A glutamate on one helix of the target lay at the centre of the site, where the starting nanobody met it with a hydrogen bond, a salt bridge and a cluster of aromatic rings. The target was a restriction endonuclease PLD domain-containing protein from Gammaproteobacteria, and the binder was a VHH of 119 residues. All structures and shifts in binding described here were computed, not measured.

Target sequence: MDIKLTNNSKYENHLTLLSSLIESSDESILCSGWIKPEGIQAIRSAIEAALRKKAKITIISNEFHTKGSSAKIISEWPEVSHFMAKKKHGTIHSKIYYFQTNDSYDAVIGSANITQGGLSSSDELSVHLTGKVGEDIQIRIKEYLDEMQNYLQAQP

Starting nanobody: QVQLQESGGGLVQAGGSLRLSCAASGISNLNFNVAWYRQTPGKQRERIAIIRRDGTIKYVDSVKGRFTISRDDAKNTMYLQMNSLIPEDTAVYYCNLFLFAIFGLWFFWGRGTQVTVSS

Here is the predicted structure of the unmutated complex.
Amino acid sequence: MDIKLTNNSKYENHLTLLSSLIESSDESILCSGWIKPEGIQAIRSAIEAALRKKAKITIISNEFHTKGSSAKIISEWPEVSHFMAKKKHGTIHSKIYYFQTNDSYDAVIGSANITQGGLSSSDELSVHLTGKVGEDIQIRIKEYLDEMQNYLQAQP
Amino acid sequence: QVQLQESGGGLVQAGGSLRLSCAASGISNLNFNVAWYRQTPGKQRERIAIIRRDGTIKYVDSVKGRFTISRDDAKNTMYLQMNSLIPEDTAVYYCNLFLFAIFGLWFFWGRGTQVTVSS
């Protein structure tokens, strides 16, 4: 397992990192408490490139902060699984991005939402984990994300 | 502190059965998700069975119909009944107990128990 810090600078930022990981992965899970239209548009080309390669893409967010314009944009991709937490079920504030290809994974965990600020213009900090599927930390991250999806699916 | 102890592993002939147990101490109840993982030499752990707090149960295809996960809340003990064992089931089996809540991250491994299925 490898651990790096990442932030937003002019040429190396969350947008560049997440776009590259989305394009190169067989599975992407994008969990952000806040998704704004400018943020989702900034990663649109990466998402579409990944979908052309039949990648599995899941987006998890809060309904209150995502409904309307952002949800409409995401709905243009019927292959993308989009789970929105309702206010009554608690607020998701984690910003966690998980990527997997074969037995390798990447995870980016920190302060950056899918917004213009979070991806590029604000002072943000994240850890970037790289490693193998089956490592203790990978299992913890994946079970957390799977539990969240299972909880949101069980909501009527 | 929470500790998980597996038991019930060992050597068994193909077609046989084993029942694995996982006793939890340091908690007052099993209000957690429960999973069993296994690991073969040179490979990473894989989840083979889970029973979630809401009662949802899932298995990987390779064990579905042969393995049954269960729990006894009165004894704080989880079980894996393994029937129709084949040599490919040879592995170290780990119990896993976890819960993600707004006030904490609860995630625990057992020490593992060896299961060896001879042909």

Numbering runs sequentially along each chain and follows no antibody scheme. The central glutamate was target Glu143, touched by the binder's framework residues Tyr37 and Arg47 and by Phe98, Phe100 and Phe107 of CDR3. Binder Gln44 and Trp109 reached toward the start of the helix, while Asn33 and Arg52 lay farther along it. Each step changed the best binder so far, called the parent.

Step 1, glycine 104 to valine in CDR3, can be thought of as a predicted upgrade to binding. Neither residue made a steady contact with the target, so the contacts did not explain the gain, although a branched side chain may have restrained the loop. This variant became the parent.

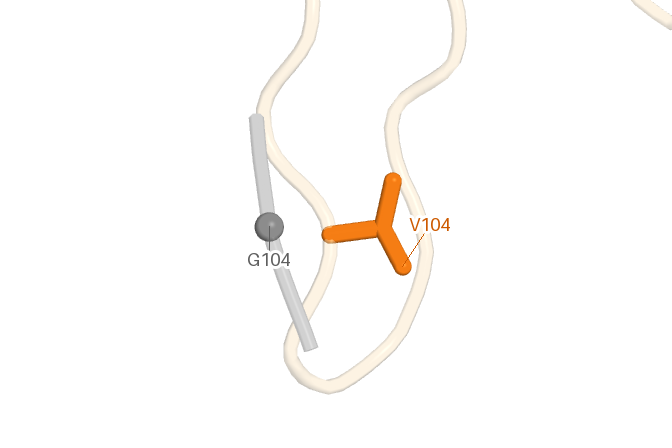
Glycine 104 to valine, with the old binder overlaid on the new pose; old side chains are gray, new ones orange and target residues blue, though none is near enough to appear here. The close-ups each come from a single predicted structure, whose polar contacts are dashed; the discussion ignores those that don't recur across predictions.

Upon changing phenylalanine 100 to lysine in step 2, the complex was predicted to form less readily. The ring had rested against target Glu143, Tyr144 and Glu147, and lysine kept only the latter two. It formed no salt bridge despite the acidic neighbours, which suggested that a broad packing surface was worth more here than a positive charge. Phe100 stayed.

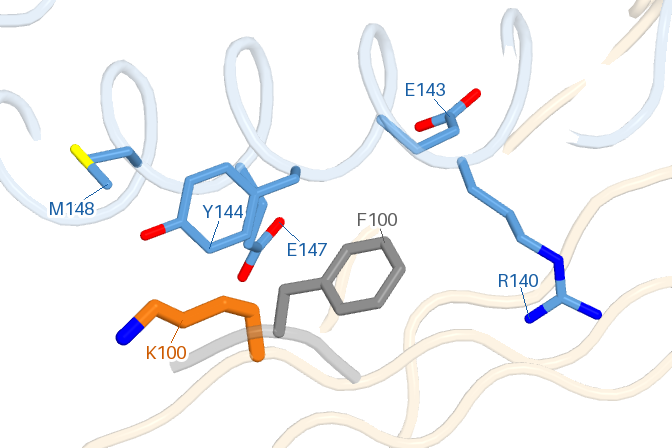
Phenylalanine 100 to lysine, with target Glu143, Tyr144 and Glu147.

Step 3 combined asparagine 33 to lysine, phenylalanine 100 to glycine and isoleucine 102 to leucine, which in the model strongly disfavored complex formation. In the parent, Asn33 of CDR1 had hydrogen-bonded to target Glu147, Phe100 had lain on the helix, and Ile102 had touched target Gly90. The variant could not be placed reliably and was dropped. Losing the ring was a plausible cause, but the three effects could not be separated.

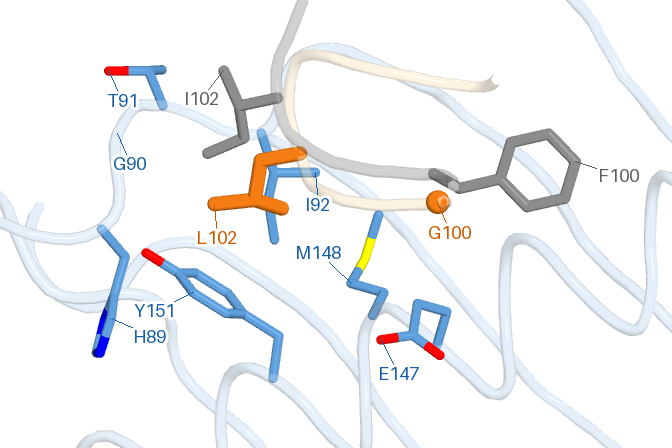
Isoleucine 102 to leucine and phenylalanine 100 to glycine, with target Gly90, Glu147 and Tyr151.

With phenylalanine 107 to glutamine in step 4, the binder was expected to grip the target far worse. The ring had packed against target Ile139 and Arg140, and no dependable pose emerged without it. A polar amide was probably a poor cover for those hydrocarbon surfaces, and the parent was kept.

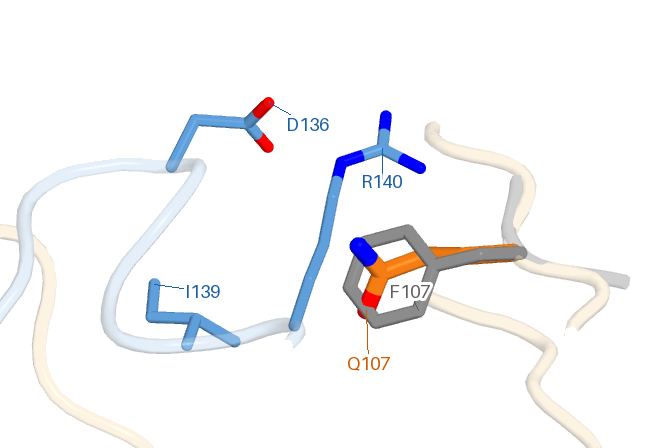
Phenylalanine 107 to glutamine, overlaid on the earlier pose, with target Asp136, Ile139 and Arg140.

For the arginine 52 to asparagine variant of step 5, predicted affinity fell relative to the parent. This CDR2 arginine had formed salt bridges with target Glu143 and Glu147 and leaned on Asn150. The shorter, neutral asparagine only grazed Asn150, so the lost charge and reach probably accounted for the decline. Arg52 was retained.

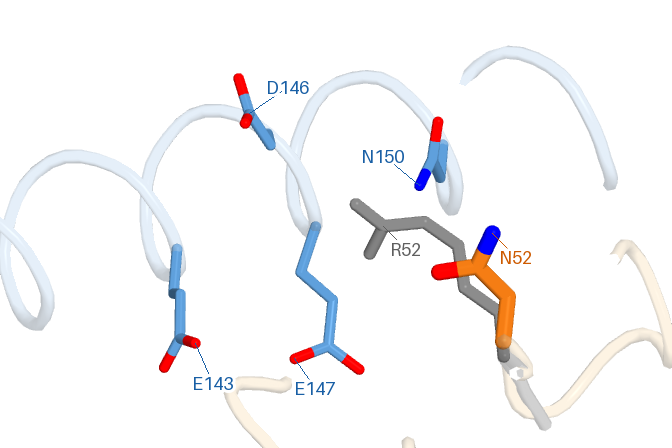
Arginine 52 to asparagine, with target Glu143, Glu147 and Asn150.

When step 6 put leucine 99 to arginine, alanine 101 to valine and isoleucine 102 to phenylalanine into CDR3, computed affinity rose. Positions 99 and 101 had no lasting target contact before or after, and position 102 traded packing on target Gly90 for a light touch on His89 and Tyr151. Binder Phe100 shifted from target Glu143 toward Met148 and Tyr151, while binder Tyr37 lost its hydrogen bond. The loop may have settled onto more hydrophobic surface, though no single change could be credited. All three were carried forward.

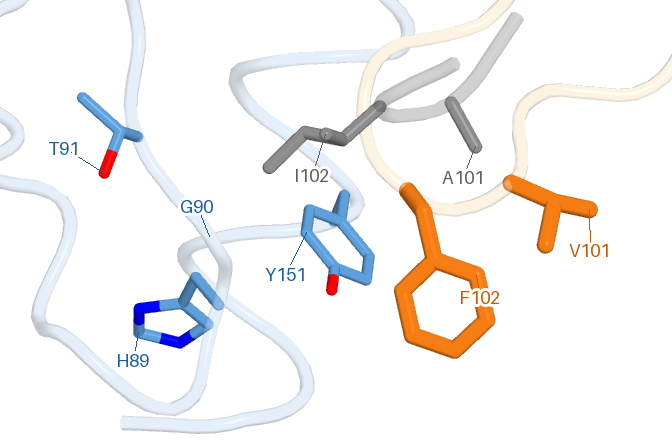
Isoleucine 102 to phenylalanine and alanine 101 to valine, with target His89, Gly90 and Tyr151.

Step 7, with phenylalanine 103 to tyrosine, leucine 105 to phenylalanine and phenylalanine 107 to tyrosine, amounted to a large predicted downgrade. Binder Phe103 had sat in a pocket between the target's His89 to Ile92 loop and its helical Met148, Tyr151 and Leu152. Tyrosine there reached only Gly90 and the backbone of Thr91. Position 105 kept its partners, whereas Tyr107 gave up target Ile139 and Glu143 and hydrogen-bonded to Asp136. The salt bridge from binder Arg47 also disappeared. The new hydrogen bonds apparently did not repay these losses, and the set was discarded.

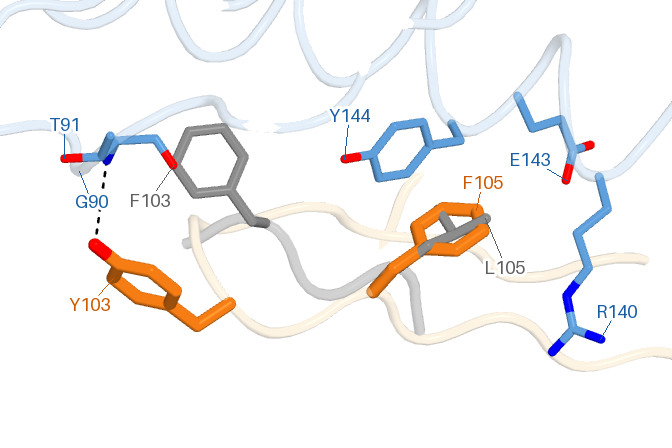
Phenylalanine 103 to tyrosine and leucine 105 to phenylalanine, with the old binder overlaid on the new pose, beside target Gly90, Thr91, Glu143 and Tyr144.

Upon changing phenylalanine 103 to glycine in step 8, the modelled complex formed far less readily. Glycine lost every pocket contact and merely brushed target Tyr144. Contacts gained elsewhere did not compensate, which pointed to this ring as an anchor. The parent stood.

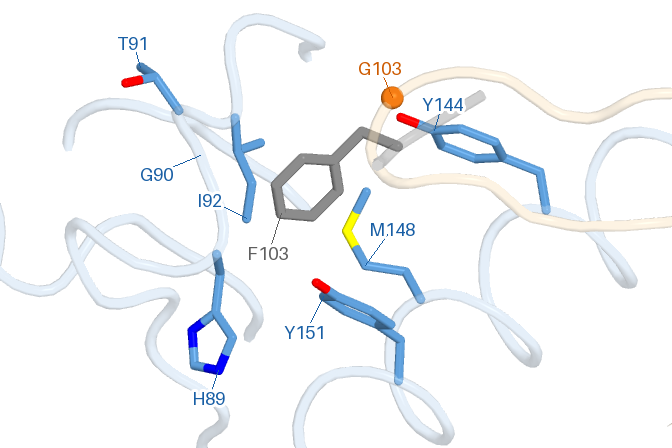
Phenylalanine 103 to glycine, with target His89, Ile92, Met148 and Tyr151.

Tryptophan 106 to phenylalanine, in step 9, was predicted to favor complex formation. Neither ring touched the target consistently, but binder Phe103 gained a backbone hydrogen bond to target Tyr144. The smaller side chain may have helped indirectly, by letting CDR3 sit better. This design became the parent.

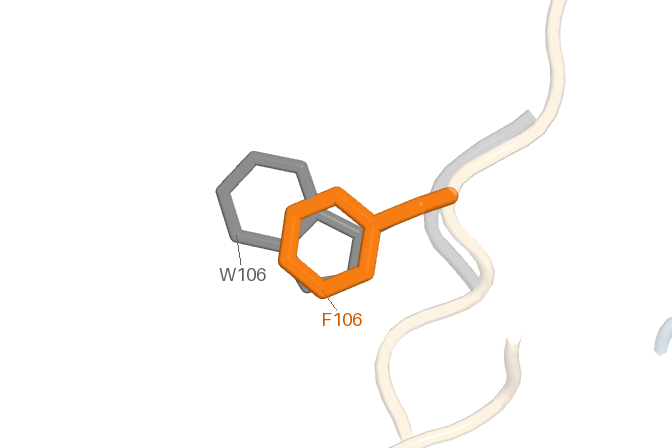
Tryptophan 106 to phenylalanine, with no target residue near enough to be drawn.

With phenylalanine 100 to leucine, phenylalanine 102 to leucine and leucine 105 to glutamine in step 10, the binder's predicted grip was far worse. Leu100 did not reach target Tyr151, and position 102 remained marginal. Where Leu105 had packed against target Glu143 and Tyr144, glutamine only skimmed Arg140 and Tyr144. The backbone hydrogen bond of binder Phe103 went too. Together the changes seemed to thin the hydrophobic cover of the helix, and none was kept.

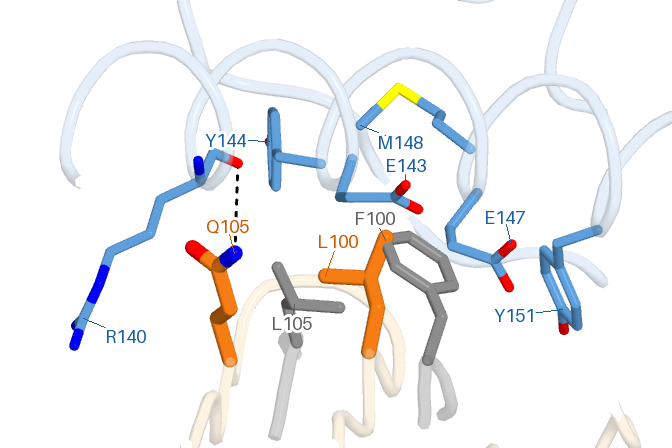
Phenylalanine 100 to leucine and leucine 105 to glutamine, with target Glu143, Tyr144, Met148 and Tyr151.

For phenylalanine 103 to threonine in step 11, computed affinity dropped below the parent's. The small polar side chain made only glancing contact with target Thr91, Tyr144 and Met148. Binder Phe102 moved against the target's His89 to Thr91 stretch, perhaps offsetting part of the loss. Phe103 remained.

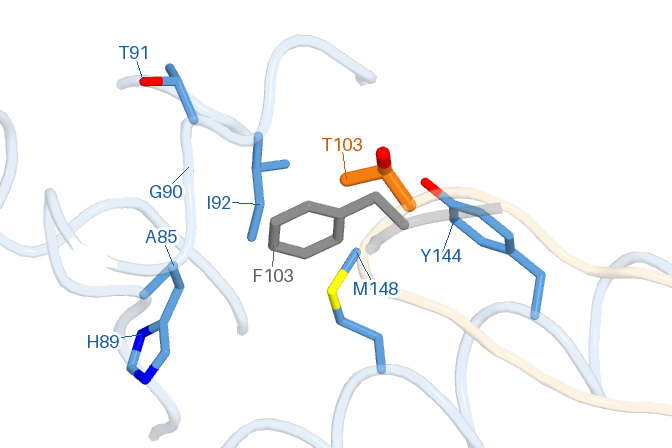
Phenylalanine 103 to threonine, with target Thr91, Ile92, Tyr144 and Met148.

When step 12 changed phenylalanine 107 to asparagine, predicted affinity fell steeply. The ring had spanned target Ile139, Arg140 and Glu143, but asparagine scarcely reached Arg140 and the nanobody adopted a different pose. As with glutamine, an amide seemed unable to replace that packing, and the change was rejected.

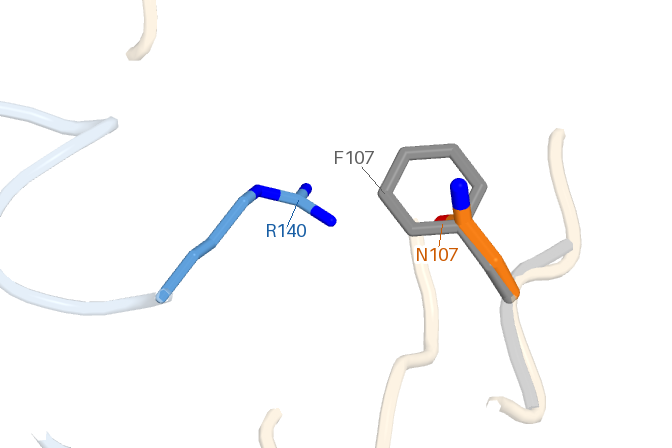
Phenylalanine 107 to asparagine, with the old binder overlaid on the new pose, beside target Arg140.

Step 13, phenylalanine 107 to tyrosine alone, was a severe downgrade to modelled binding. Adding just a hydroxyl to the ring beside target Ile139 left the binder without a trustworthy placement. Aromaticity was evidently not enough, and the spot may have been too tight or too nonpolar for the extra group. This change could by itself have explained the result of step 7. The parent was unchanged.

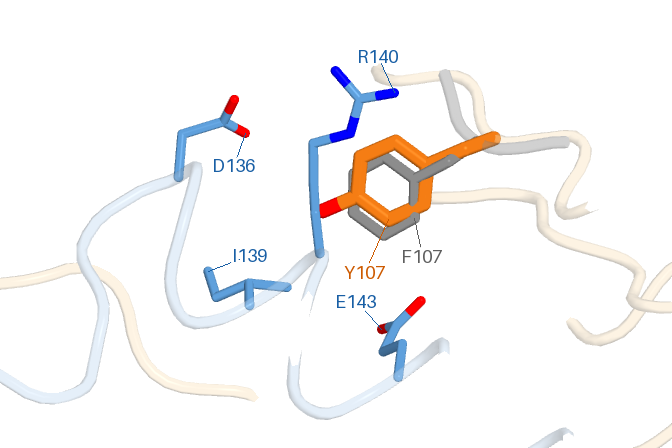
Phenylalanine 107 to tyrosine, with target Asp136, Ile139, Arg140 and Glu143.

Upon changing phenylalanine 100 to tryptophan in step 14, the complex was expected to form much less readily. Both rings contacted target Tyr144, Glu147, Met148 and Tyr151, and the only visible loss was the backbone hydrogen bond of binder Phe103. The bulkier indole may have displaced the loop, although the contacts did not fully explain so large a drop. Phe100 was kept.

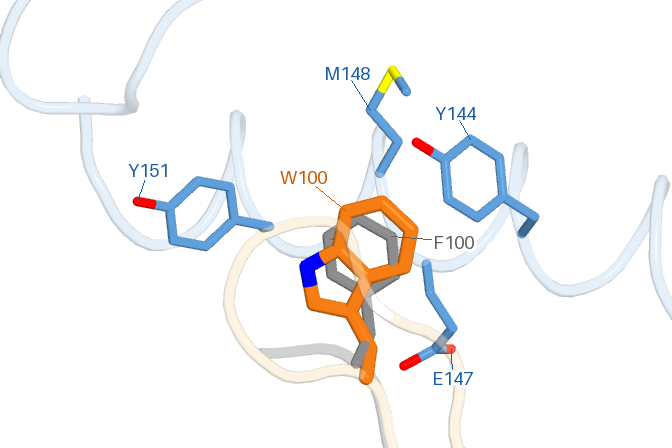
Phenylalanine 100 to tryptophan, with target Tyr144, Glu147, Met148 and Tyr151.

Phenylalanine 107 to valine, in step 15, was predicted to disfavor complex formation heavily. No reliable arrangement was found, and the variant was set aside. Valine was nonpolar but probably too short to span target Ile139, Arg140 and Glu143 as the ring had.

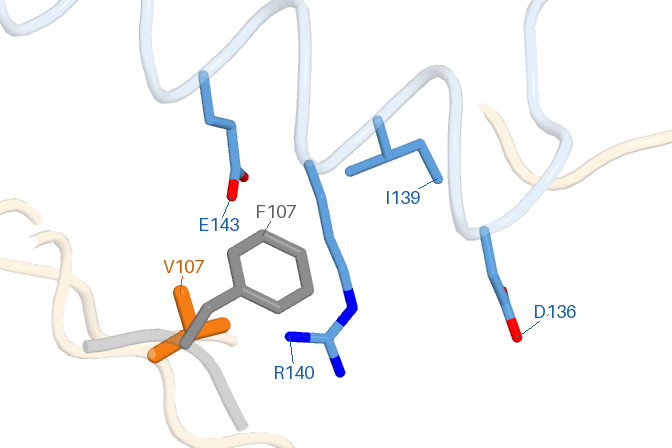
Phenylalanine 107 to valine, with target Ile139, Arg140 and Glu143.

With leucine 105 to tryptophan in step 16, the modelled binder gripped the target worse. Tryptophan held on to target Tyr144 but lost Glu143. Nearby contacts were reshuffled, with binder Phe100 leaving target Met148 and gaining a backbone hydrogen bond to Glu147. The large ring may have crowded its neighbours, and Leu105 stayed.

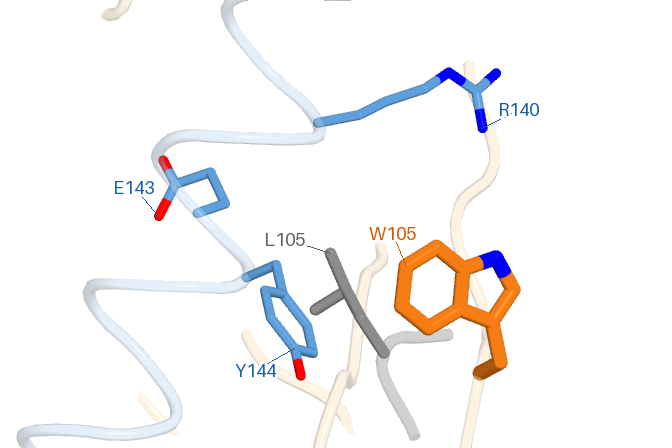
Leucine 105 to tryptophan, with target Arg140, Glu143 and Tyr144.

For step 17, which joined phenylalanine 102 to glycine, valine 104 to threonine and phenylalanine 107 to tyrosine, predicted affinity fell far below the parent's. Of the three original residues, only Phe107 had been firmly on the target, and the variant had no convincing pose. Tyrosine at 107 had done the same alone, so little could be learned about the other two changes. All were dropped.

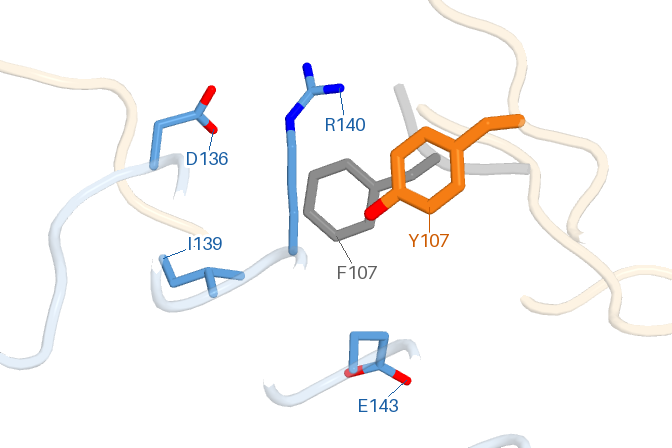
Phenylalanine 107 to tyrosine, shown beside target Asp136, Ile139, Arg140 and Glu143.

The best design was the one from step 9, which had a confidently modelled interface and was predicted to bind far better than the start. It carried leucine 99 to arginine, alanine 101 to valine, isoleucine 102 to phenylalanine, glycine 104 to valine and tryptophan 106 to phenylalanine.

Final nanobody: QVQLQESGGGLVQAGGSLRLSCAASGISNLNFNVAWYRQTPGKQRERIAIIRRDGTIKYVDSVKGRFTISRDDAKNTMYLQMNSLIPEDTAVYYCNLFRFVFFVLFFFWGRGTQVTVSS

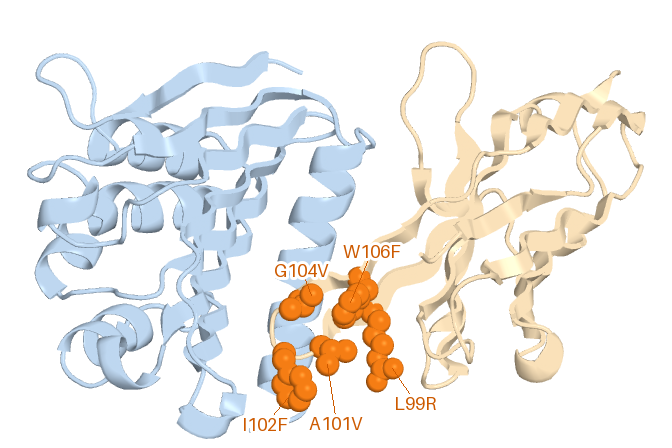
The whole final complex, with the target pale blue, the binder pale orange and the side chains that differ from the start as orange spheres.

Against this target, the predictions favored a closely fitted hydrophobic CDR3 built around three phenylalanines. Binder Phe103 filled the pocket between the target's His89 to Ile92 loop and Met148 and Tyr151, Phe100 covered the helix from Tyr144 to Tyr151, and Phe107 lay across Ile139, Arg140 and Glu143. Binder position 105 was best served by leucine, and position 52 by a long, positive arginine paired with target Glu147. Binder Tyr37, Gln44, Arg47, Phe98 and Trp109 completed the interface but were never varied.

The predicted gains came from CDR3 positions with little or no direct contact in the final complex, possibly through their effect on loop shape. The changes to avoid were shrinking the three rings or making them polar, adding even a hydroxyl at 107, putting tryptophan at 100 or 105, and removing the charge at 52.